# Nanobody substitutions against KaiB

The target is the bacterial circadian clock protein KaiB.

Target sequence: MRVTMASPRAAGAEIWELRLYVADRSPNCLLALANLEDACEKYLAGRYQLEVVDLQKDPRRAADDQILAVPTLVRRLPEPVRKVVGDLSDTDRLLAGLQLRRIDGAT

Starting nanobody, numbered sequentially rather than by an antibody scheme: QVQLVESGGRLVQTGGSLRLSCAASGDTSGTKYMGWFRQAPGKEREFVAAIHLSSGNTYYADSVAGRFTISRDNAKNTVALQMNSLKPEDTAIYYCAARPHLYMPDPGDYWGQGTQVTVSS

In silico complex, binder last:
Amino acid sequence: MRVTMASPRAAGAEIWELRLYVADRSPNCLLALANLEDACEKYLAGRYQLEVVDLQKDPRRAADDQILAVPTLVRRLPEPVRKVVGDLSDTDRLLAGLQLRRIDGAT
Amino acid sequence: QVQLVESGGRLVQTGGSLRLSCAASGDTSGTKYMGWFRQAPGKEREFVAAIHLSSGNTYYADSVAGRFTISRDNAKNTVALQMNSLKPEDTAIYYCAARPHLYMPDPGDYWGQGTQVTVSS
Repeated sequence: MRVTMASPRAAGAEIWELRLYVADRSPNCLLALANLEDACEKYLAGRYQLEVVDLQKDPRRAADDQILAVPTLVRRLPEPVRKVVGDLSDTDRLLAGLQLRRIDGAT
Repeated sequence: QVQLVESGGRLVQTGGSLRLSCAASGDTSGTKYMGWFRQAPGKEREFVAAIHLSSGNTYYADSVAGRFTISRDNAKNTVALQMNSLKPEDTAIYYCAARPHLYMPDPGDYWGQGTQVTVSS
């Protein structure tokens, strides 16, 4: 599933391009999707596009980002390209892998 | 429990416009997104558009971006889908959805009964 942010909230905001590679509906892949969604809404609200690529349906897409395992998150923009492998359950590791800073403000 | 009632589906010509509406009632406290999915005969249900209820951020499938606009009207439990520049490939049953997550199914997902949109050439 590919979605596009149509109404950016902040002037001059850069749109992050993310891909999550999955294989069907395995538990690890579903967990990665949920964790990624939560992180994107919390830290990238209004500033991202996400494509979910199911390698069971289209295995040739693995070559696009040289994917060797699923689930794998790829940040294609901003450059440089970054990858995070696994179910994305460790938020600090996910943010570090994407080079995102954690934003204080929640208790 | 959320009840969703869609309206507005009908036959239109290629290039035409159509507005769908969805009214939600019941306990929407677990719902973070409202939006639209569609299903053509013999195909899987596919994402069309969604709005994140607390932020107002909108999301679109690439196939409809720039042509469709999702909005939330003055009643917070009502969303609309304005569909412009309609193509025959937009022909489907359109389902309103109220969901805890955007990208994955959840037991807290609620669906309307669907409204038929047919785009003739």

Every structure here is computed, and every statement about binding comes from a prediction of interface quality, not from a measurement.

## Round 1: Y33D

Y33D, in the binder's CDR1, ranks lower than the starting design. Tyr33 packs against the target's Glu41 and hydrogen-bonds to it, whereas the aspartate variant cannot be placed reliably. Aspartate removes the ring and brings a negative charge toward an acidic helix, and either effect could explain the loss.

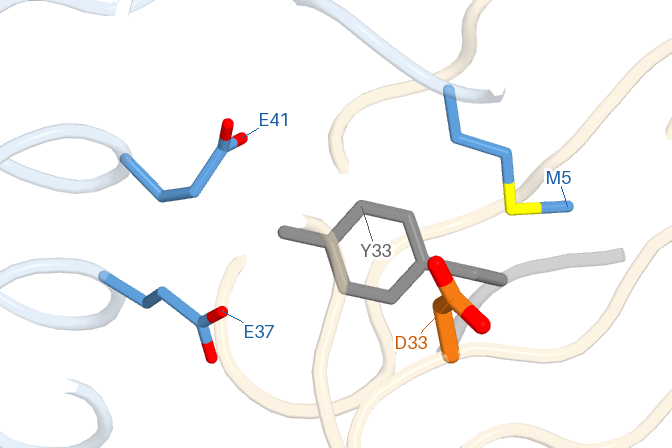
Y33D near the target's Met5, Glu37 and Glu41, with the old side chain gray, the new one orange and target residues blue. The close-ups each come from a single predicted structure, whose polar contacts are dashed; the text follows the consensus of the predictions, so the two can differ.

## Round 2: S55T/T58N

S55T/T58N, in CDR2, is predicted to be neutral. Thr55 makes a hydrogen bond to the target's Glu41 that Ser55 lacks, while Asn58 gives up the faint contact of Thr58 with the target's Ala6 and Ser7. The binder's Tyr33 also gains packing on Glu37. These additions bring no net benefit, so the starting design remains the incumbent.

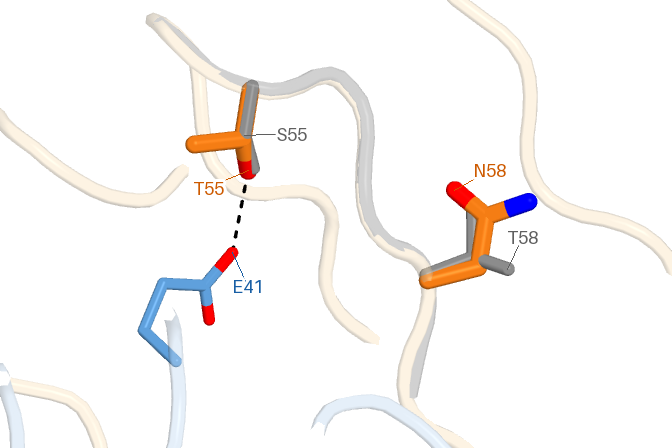
S55T/T58N and the target's Glu41, with the old binder laid onto the new pose.

## Round 3: Y33L/P100M

With Y33L/P100M, predicted binding is reduced. Leucine cannot supply the hydrogen bond from Tyr33 to the target's Glu41. Pro100, in CDR3, only grazes the target's Glu37, but its rigid ring may help shape the loop. The model finds no dependable binding mode, and the two substitutions cannot be judged separately.

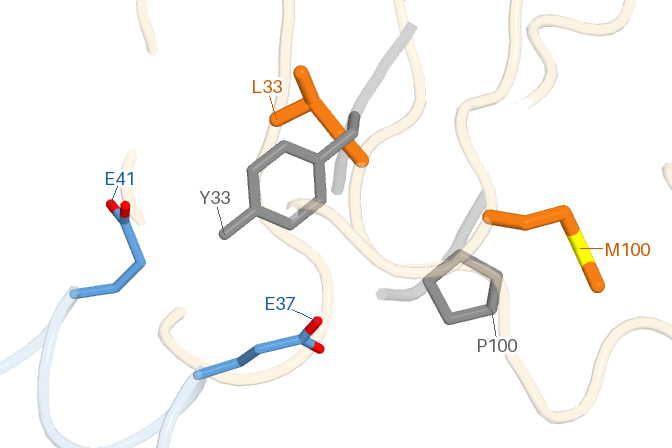
Y33L/P100M beside the target's Glu37 and Glu41.

## Round 4: H101L

H101L, in CDR3, scores far above the incumbent. His101 hydrogen-bonds to the target's Glu37; leucine instead packs on Leu33, Ala34 and Glu37 of that helix. Elsewhere in the binder, Tyr33 picks up a hydrogen bond to Glu37, and Met104 gains packing on the target's Val22 and Val52.

The likely lesson is that this patch suits a nonpolar side chain, particularly when another residue can satisfy the nearby carboxylate. H101L is carried forward.

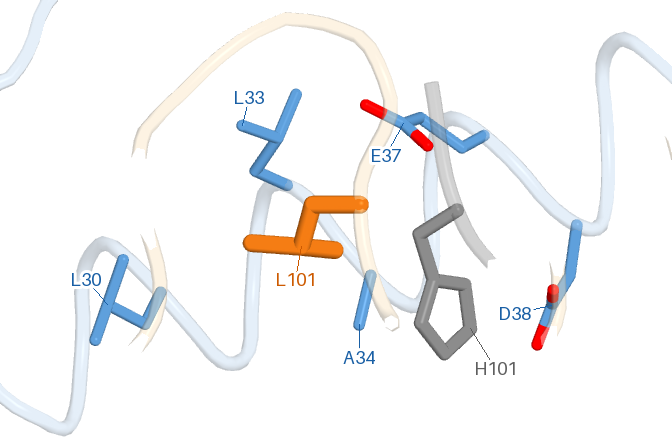
H101L against the target's Leu30, Leu33, Ala34, Glu37 and Asp38.

## Round 5: Y59M

Y59M, in CDR2, leaves predicted binding about unchanged. Tyr59 packs on the target's Val3, Met5 and Glu41 and hydrogen-bonds to Glu41 and Tyr48. Methionine keeps only the packing on Val3 and Met5, and the binder's Tyr33 loses its bond to Glu41.

New packing may compensate: the binder's Tyr33, Asn57 and Ala65 settle against the target's Glu37, Glu41 and Thr4, respectively. The incumbent keeps Tyr59.

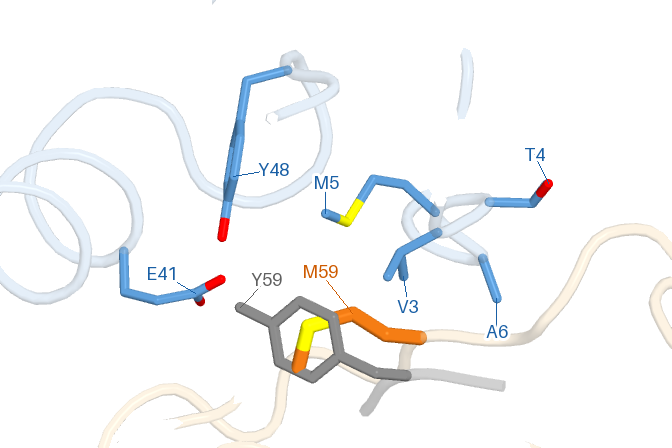
Y59M among the target's Val3, Thr4, Met5, Ala6, Glu41 and Tyr48.

## Round 6: H52Y/L101H

H52Y/L101H is far less likely to bind, by the model, and yields no trustworthy complex. His52, in CDR2, packs on the target's Glu41, where a larger ring might crowd. Restoring His101 undoes the gain of round 4, which could account for much of the drop, so the effect of Tyr52 itself stays unknown.

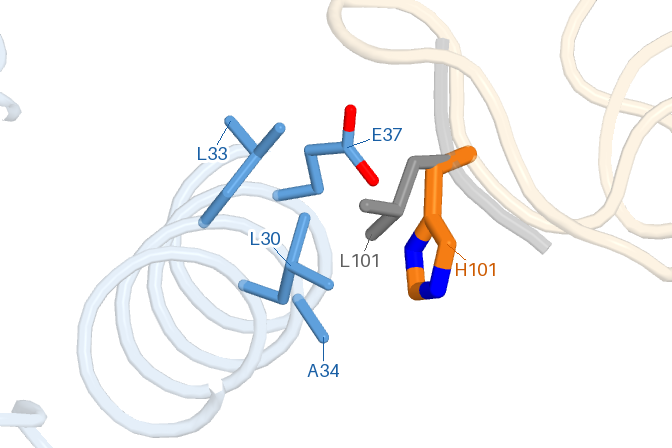
L101H near the target's Leu30, Leu33, Ala34 and Glu37.

## Round 7: L101M

L101M is predicted to be strongly deleterious. Methionine still packs on the target's Leu33 and Ala34 but no longer on Glu37, and the binder's Met104 trades the target's Val22 for Leu30. These modest shifts hardly explain so large a loss. Hydrophobicity alone is evidently not enough, and leucine's branched shape may fit the helix better.

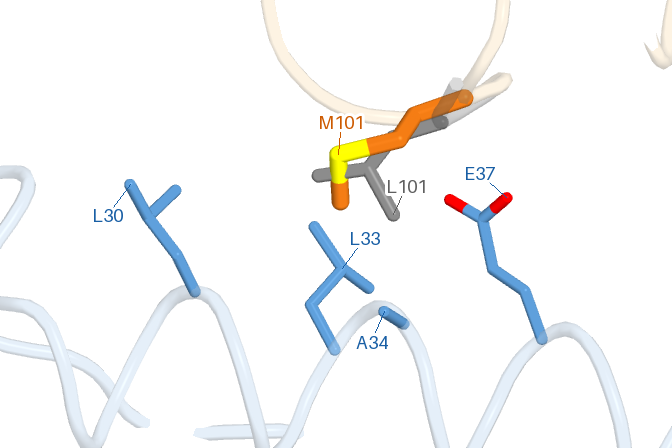
L101M alongside the target's Leu30, Leu33, Ala34 and Glu37.

## Round 8: N57L/Y59V

N57L/Y59V ranks far lower than the incumbent. Both Asn57 and Tyr59 hydrogen-bond from CDR2 to the target's Glu41, which neither new side chain can do. Valine also has much less reach toward the target's Val3 and Met5. The variant's placement is uncertain, and either substitution, or both, may be responsible.

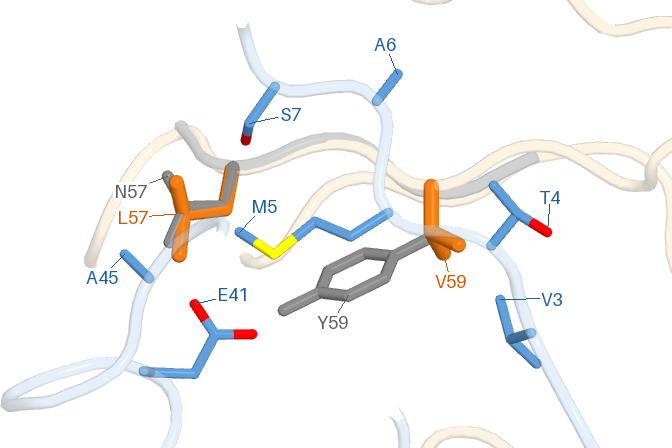
N57L/Y59V laid onto the earlier design's pose, near the target's Val3, Met5, Glu41 and Ala45.

## Round 9: S55R/P105N

S55R/P105N is more likely to bind, by the model. In the incumbent, Ser55 hydrogen-bonds to the target's Glu41; arginine instead lies against Glu41 and Lys42, despite sharing the lysine's positive charge. In CDR3, Pro105 packs on the target's Arg25, whereas asparagine only brushes Arg25 and Leu30. The binder's Tyr33 gains packing on Glu41.

Broader coverage of the helix is a plausible reason for the gain, but neither substitution is tested alone. Both enter the new incumbent.

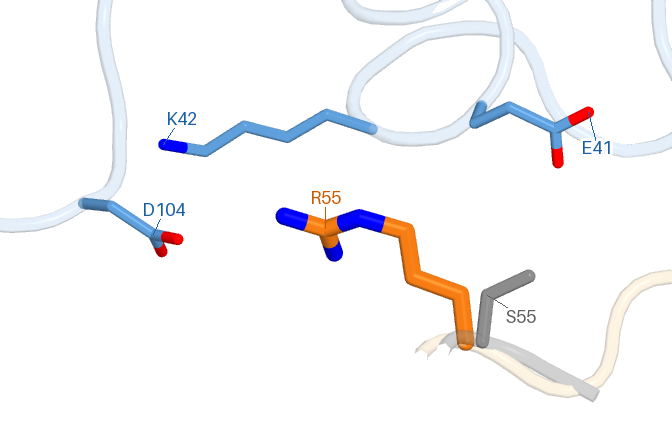
S55R with the target's Glu41, Lys42 and Asp104.

## Round 10: Y59F

Predicted binding is sharply reduced by Y59F. Removing the hydroxyl costs the hydrogen bonds to the target's Glu41 and Tyr48, and the ring loses its packing on Met5 and Tyr48, resting only on Glu41. The binder's Tyr33 also lets go of Glu41, although Asn57 gains packing there.

Methionine has no hydroxyl either, yet it is tolerated in round 5, in an earlier background. Perhaps its flexible chain holds on to the target's N-terminal segment, while a rigid ring needs hydrogen bonds to position it.

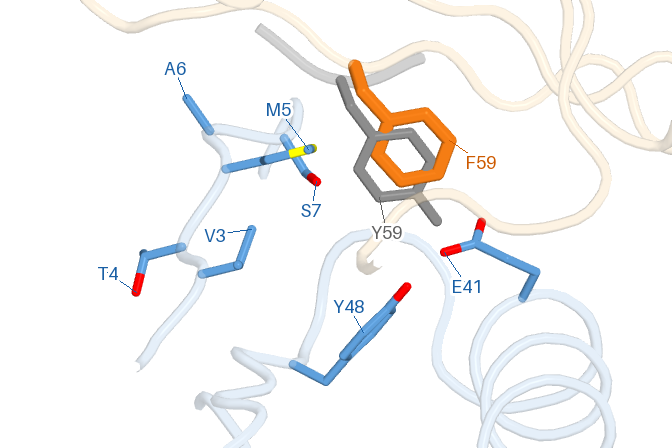
Y59F near the target's Val3, Met5, Glu41 and Tyr48.

## Round 11: R99Y

R99Y, in CDR3, scores far below the incumbent. Arg99 has no persistent contact with the target, yet the tyrosine variant fails to settle into a credible complex. The contacts do not explain this; the arginine may support the loop's conformation.

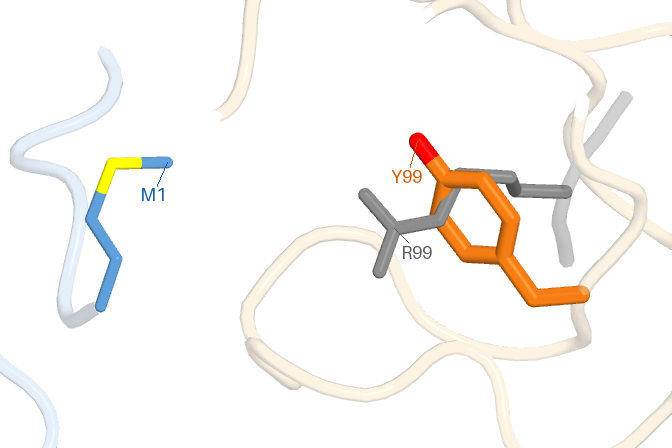
R99Y and the target's Met1.

## Round 12: Y103D

Y103D, also in CDR3, is predicted to be highly deleterious. Tyr103 packs among the target's Val3, Leu33, Glu37, Tyr48, Leu50 and Val52, and its backbone hydrogen-bonds to Glu37. No reliable arrangement emerges with aspartate, probably because it puts a short, charged group into a largely hydrophobic pocket next to a glutamate.

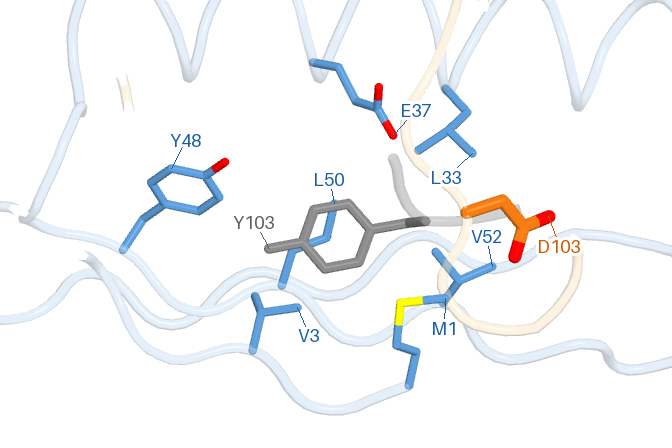
Y103D laid onto the earlier design's pose, among the target's Val3, Leu33, Glu37, Tyr48, Leu50 and Val52.

## Round 13: L102P

L102P makes the binder much less likely to bind, by the model. Leu102 engages the target through a backbone hydrogen bond to Glu37. Proline has no amide hydrogen to donate and restricts the backbone, so it probably breaks this link or distorts CDR3, leaving the complex poorly defined.

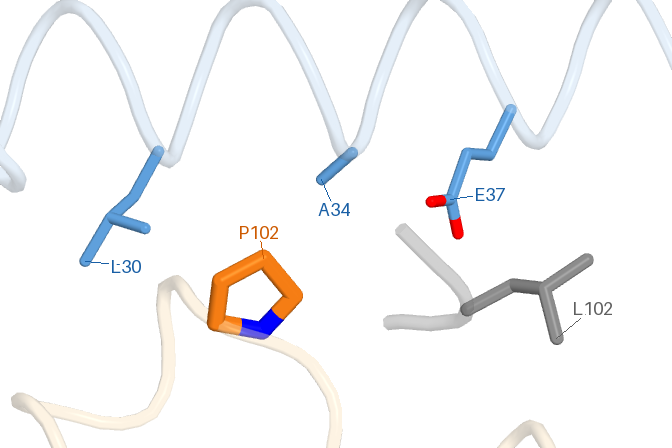
L102P laid onto the earlier design's pose, beside the target's Leu30, Ala34 and Glu37.

## Round 14: Y33S/R55S

Y33S/R55S ranks much lower, and the model cannot dock it convincingly. Tyr33 hydrogen-bonds to the target's Glu37 and Glu41 and packs on the latter, while Arg55 covers Glu41 and Lys42. Serine is probably too short for either role. Earlier designs tolerate Ser55, so suspicion falls on the loss of Tyr33, though the pair does not isolate it.

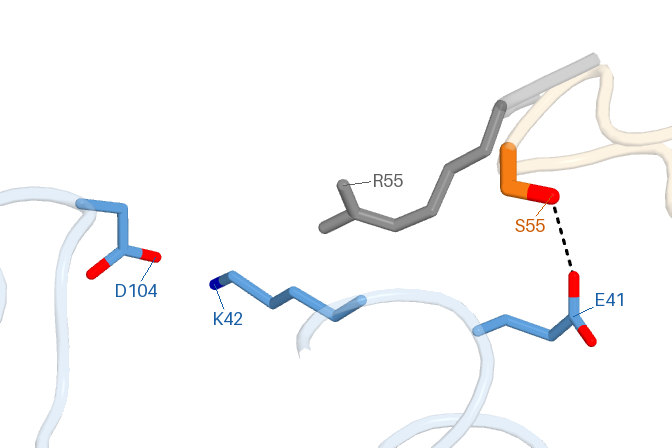
R55S near the target's Glu41, Lys42 and Asp104.

## Round 15: R99K

R99K greatly reduces predicted binding. Lysine preserves the positive charge, but the complex again becomes uncertain, with no steady target contact from Arg99 to account for it. Together with round 11, this suggests a structural need for arginine's guanidinium group.

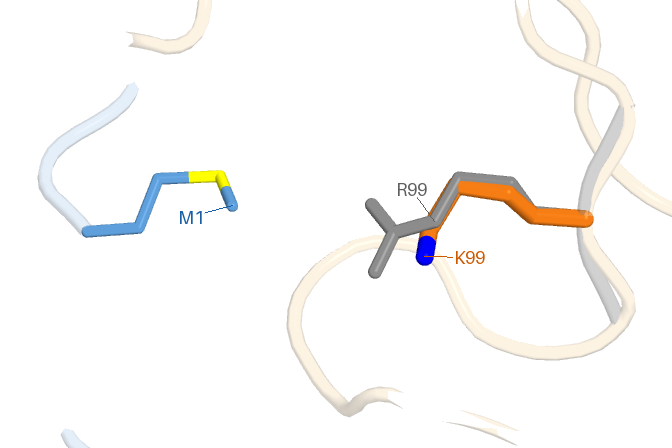
R99K laid onto the earlier design's pose, with the target's Met1.

## Round 16: L101R/Y103F

L101R/Y103F scores well below the incumbent, a large drop. Arginine makes only glancing contact with the target's Ala34 and Glu37, in place of leucine's close packing. Phe103 keeps the backbone bond and most of the pocket contacts, losing Val52 and gaining Met1.

The binder's Arg55 gains a salt bridge to Glu41 and Met104 packs on Ala34, but Lys32 loses its salt bridge to the target's Asp38, and Tyr33 loses its bond to Glu37 and its packing on Glu41. Given rounds 4 and 7, L101R is the likelier cause, though this is an inference.

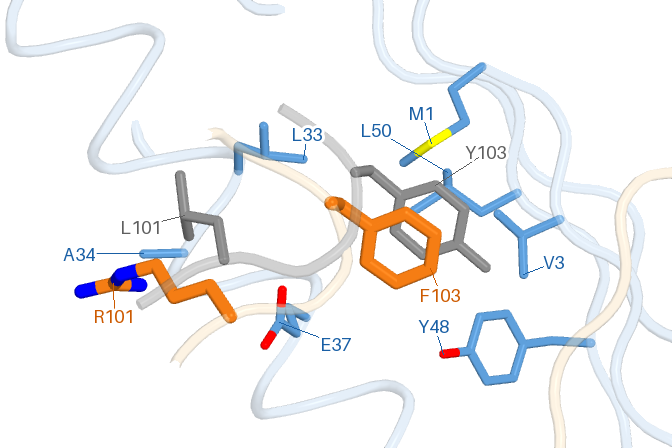
L101R/Y103F among the target's Val3, Leu33, Ala34, Glu37, Tyr48 and Leu50.

## Round 17: Y103L

Y103L ranks about level with the incumbent. Leucine loses the packing on the target's Glu37 and Tyr48 but keeps Val3, Leu33, Leu50 and Val52, along with the backbone bond to Glu37. Set beside round 12, this suggests that the pocket needs hydrophobic bulk more than an aromatic ring. The incumbent retains Tyr103.

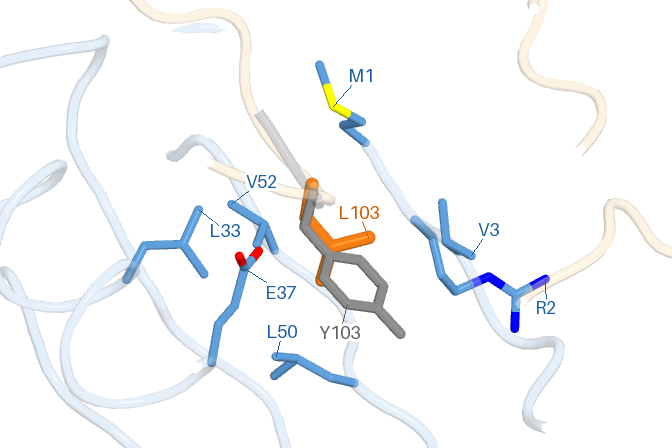
Y103L among the target's Val3, Leu33, Glu37, Leu50 and Val52.

## Round 18: Y59Q

Y59Q is predicted to be severely deleterious, and its position on the target is unresolved. Glutamine can form hydrogen bonds, but it may lack the reach to bridge the target's Glu41 and Tyr48 as tyrosine does. It also offers the target's Met5 less nonpolar surface than tyrosine or methionine.

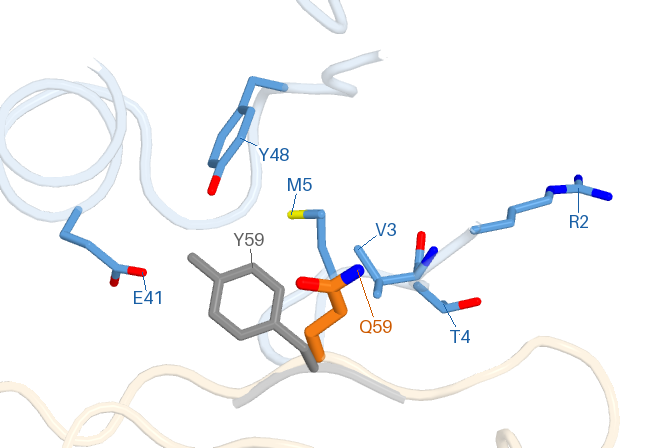
Y59Q laid onto the earlier design's pose, near the target's Val3, Met5, Glu41 and Tyr48.

## The resulting design

The best design is the incumbent from round 9, carrying S55R/H101L/P105N. It ranks far higher than the start in predicted binding, although the modelled interface is only moderately confident.

Final sequence: QVQLVESGGRLVQTGGSLRLSCAASGDTSGTKYMGWFRQAPGKEREFVAAIHLSRGNTYYADSVAGRFTISRDNAKNTVALQMNSLKPEDTAIYYCAARPLLYMNDPGDYWGQGTQVTVSS

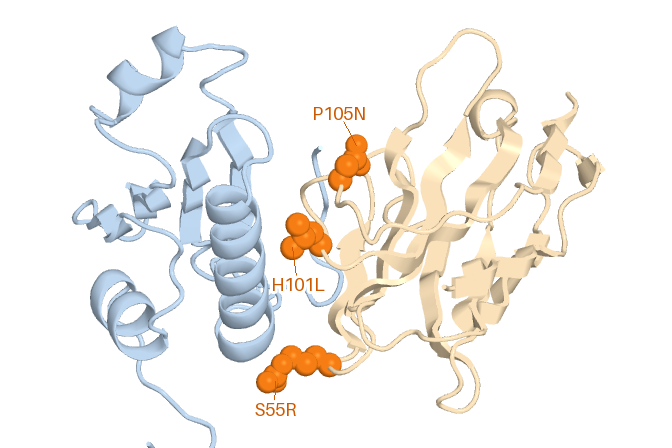
The whole final complex, with the target pale blue, the binder pale orange and the side chains that differ from the start as orange spheres.

## What KaiB wants from a binder

The predictions favor nonpolar CDR3 side chains against the target's helix and neighboring strands. Binder position 101 does best with leucine on the target's Leu33, Ala34 and Glu37. Position 103 accepts tyrosine or leucine in the pocket formed by the target's Val3, Leu33, Leu50 and Val52, with the binder's Met104 packing alongside.

They also favor hydrogen-bond partners for the helix's glutamates. The target's Glu37 is met by Tyr33 and the backbone of residues 102 and 103, and its Glu41 by Tyr33, Asn57 and Tyr59. Position 59 also needs to pack on the target's N-terminal segment, as tyrosine does and, in an earlier background, methionine does. Arg55 and Asn105 are supported only as a pair.

The predictions argue against aspartate at binder positions 33 and 103, histidine or methionine at 101, proline at 102, and phenylalanine or glutamine at 59. They also favor keeping Arg99, even though it makes no lasting contact with KaiB.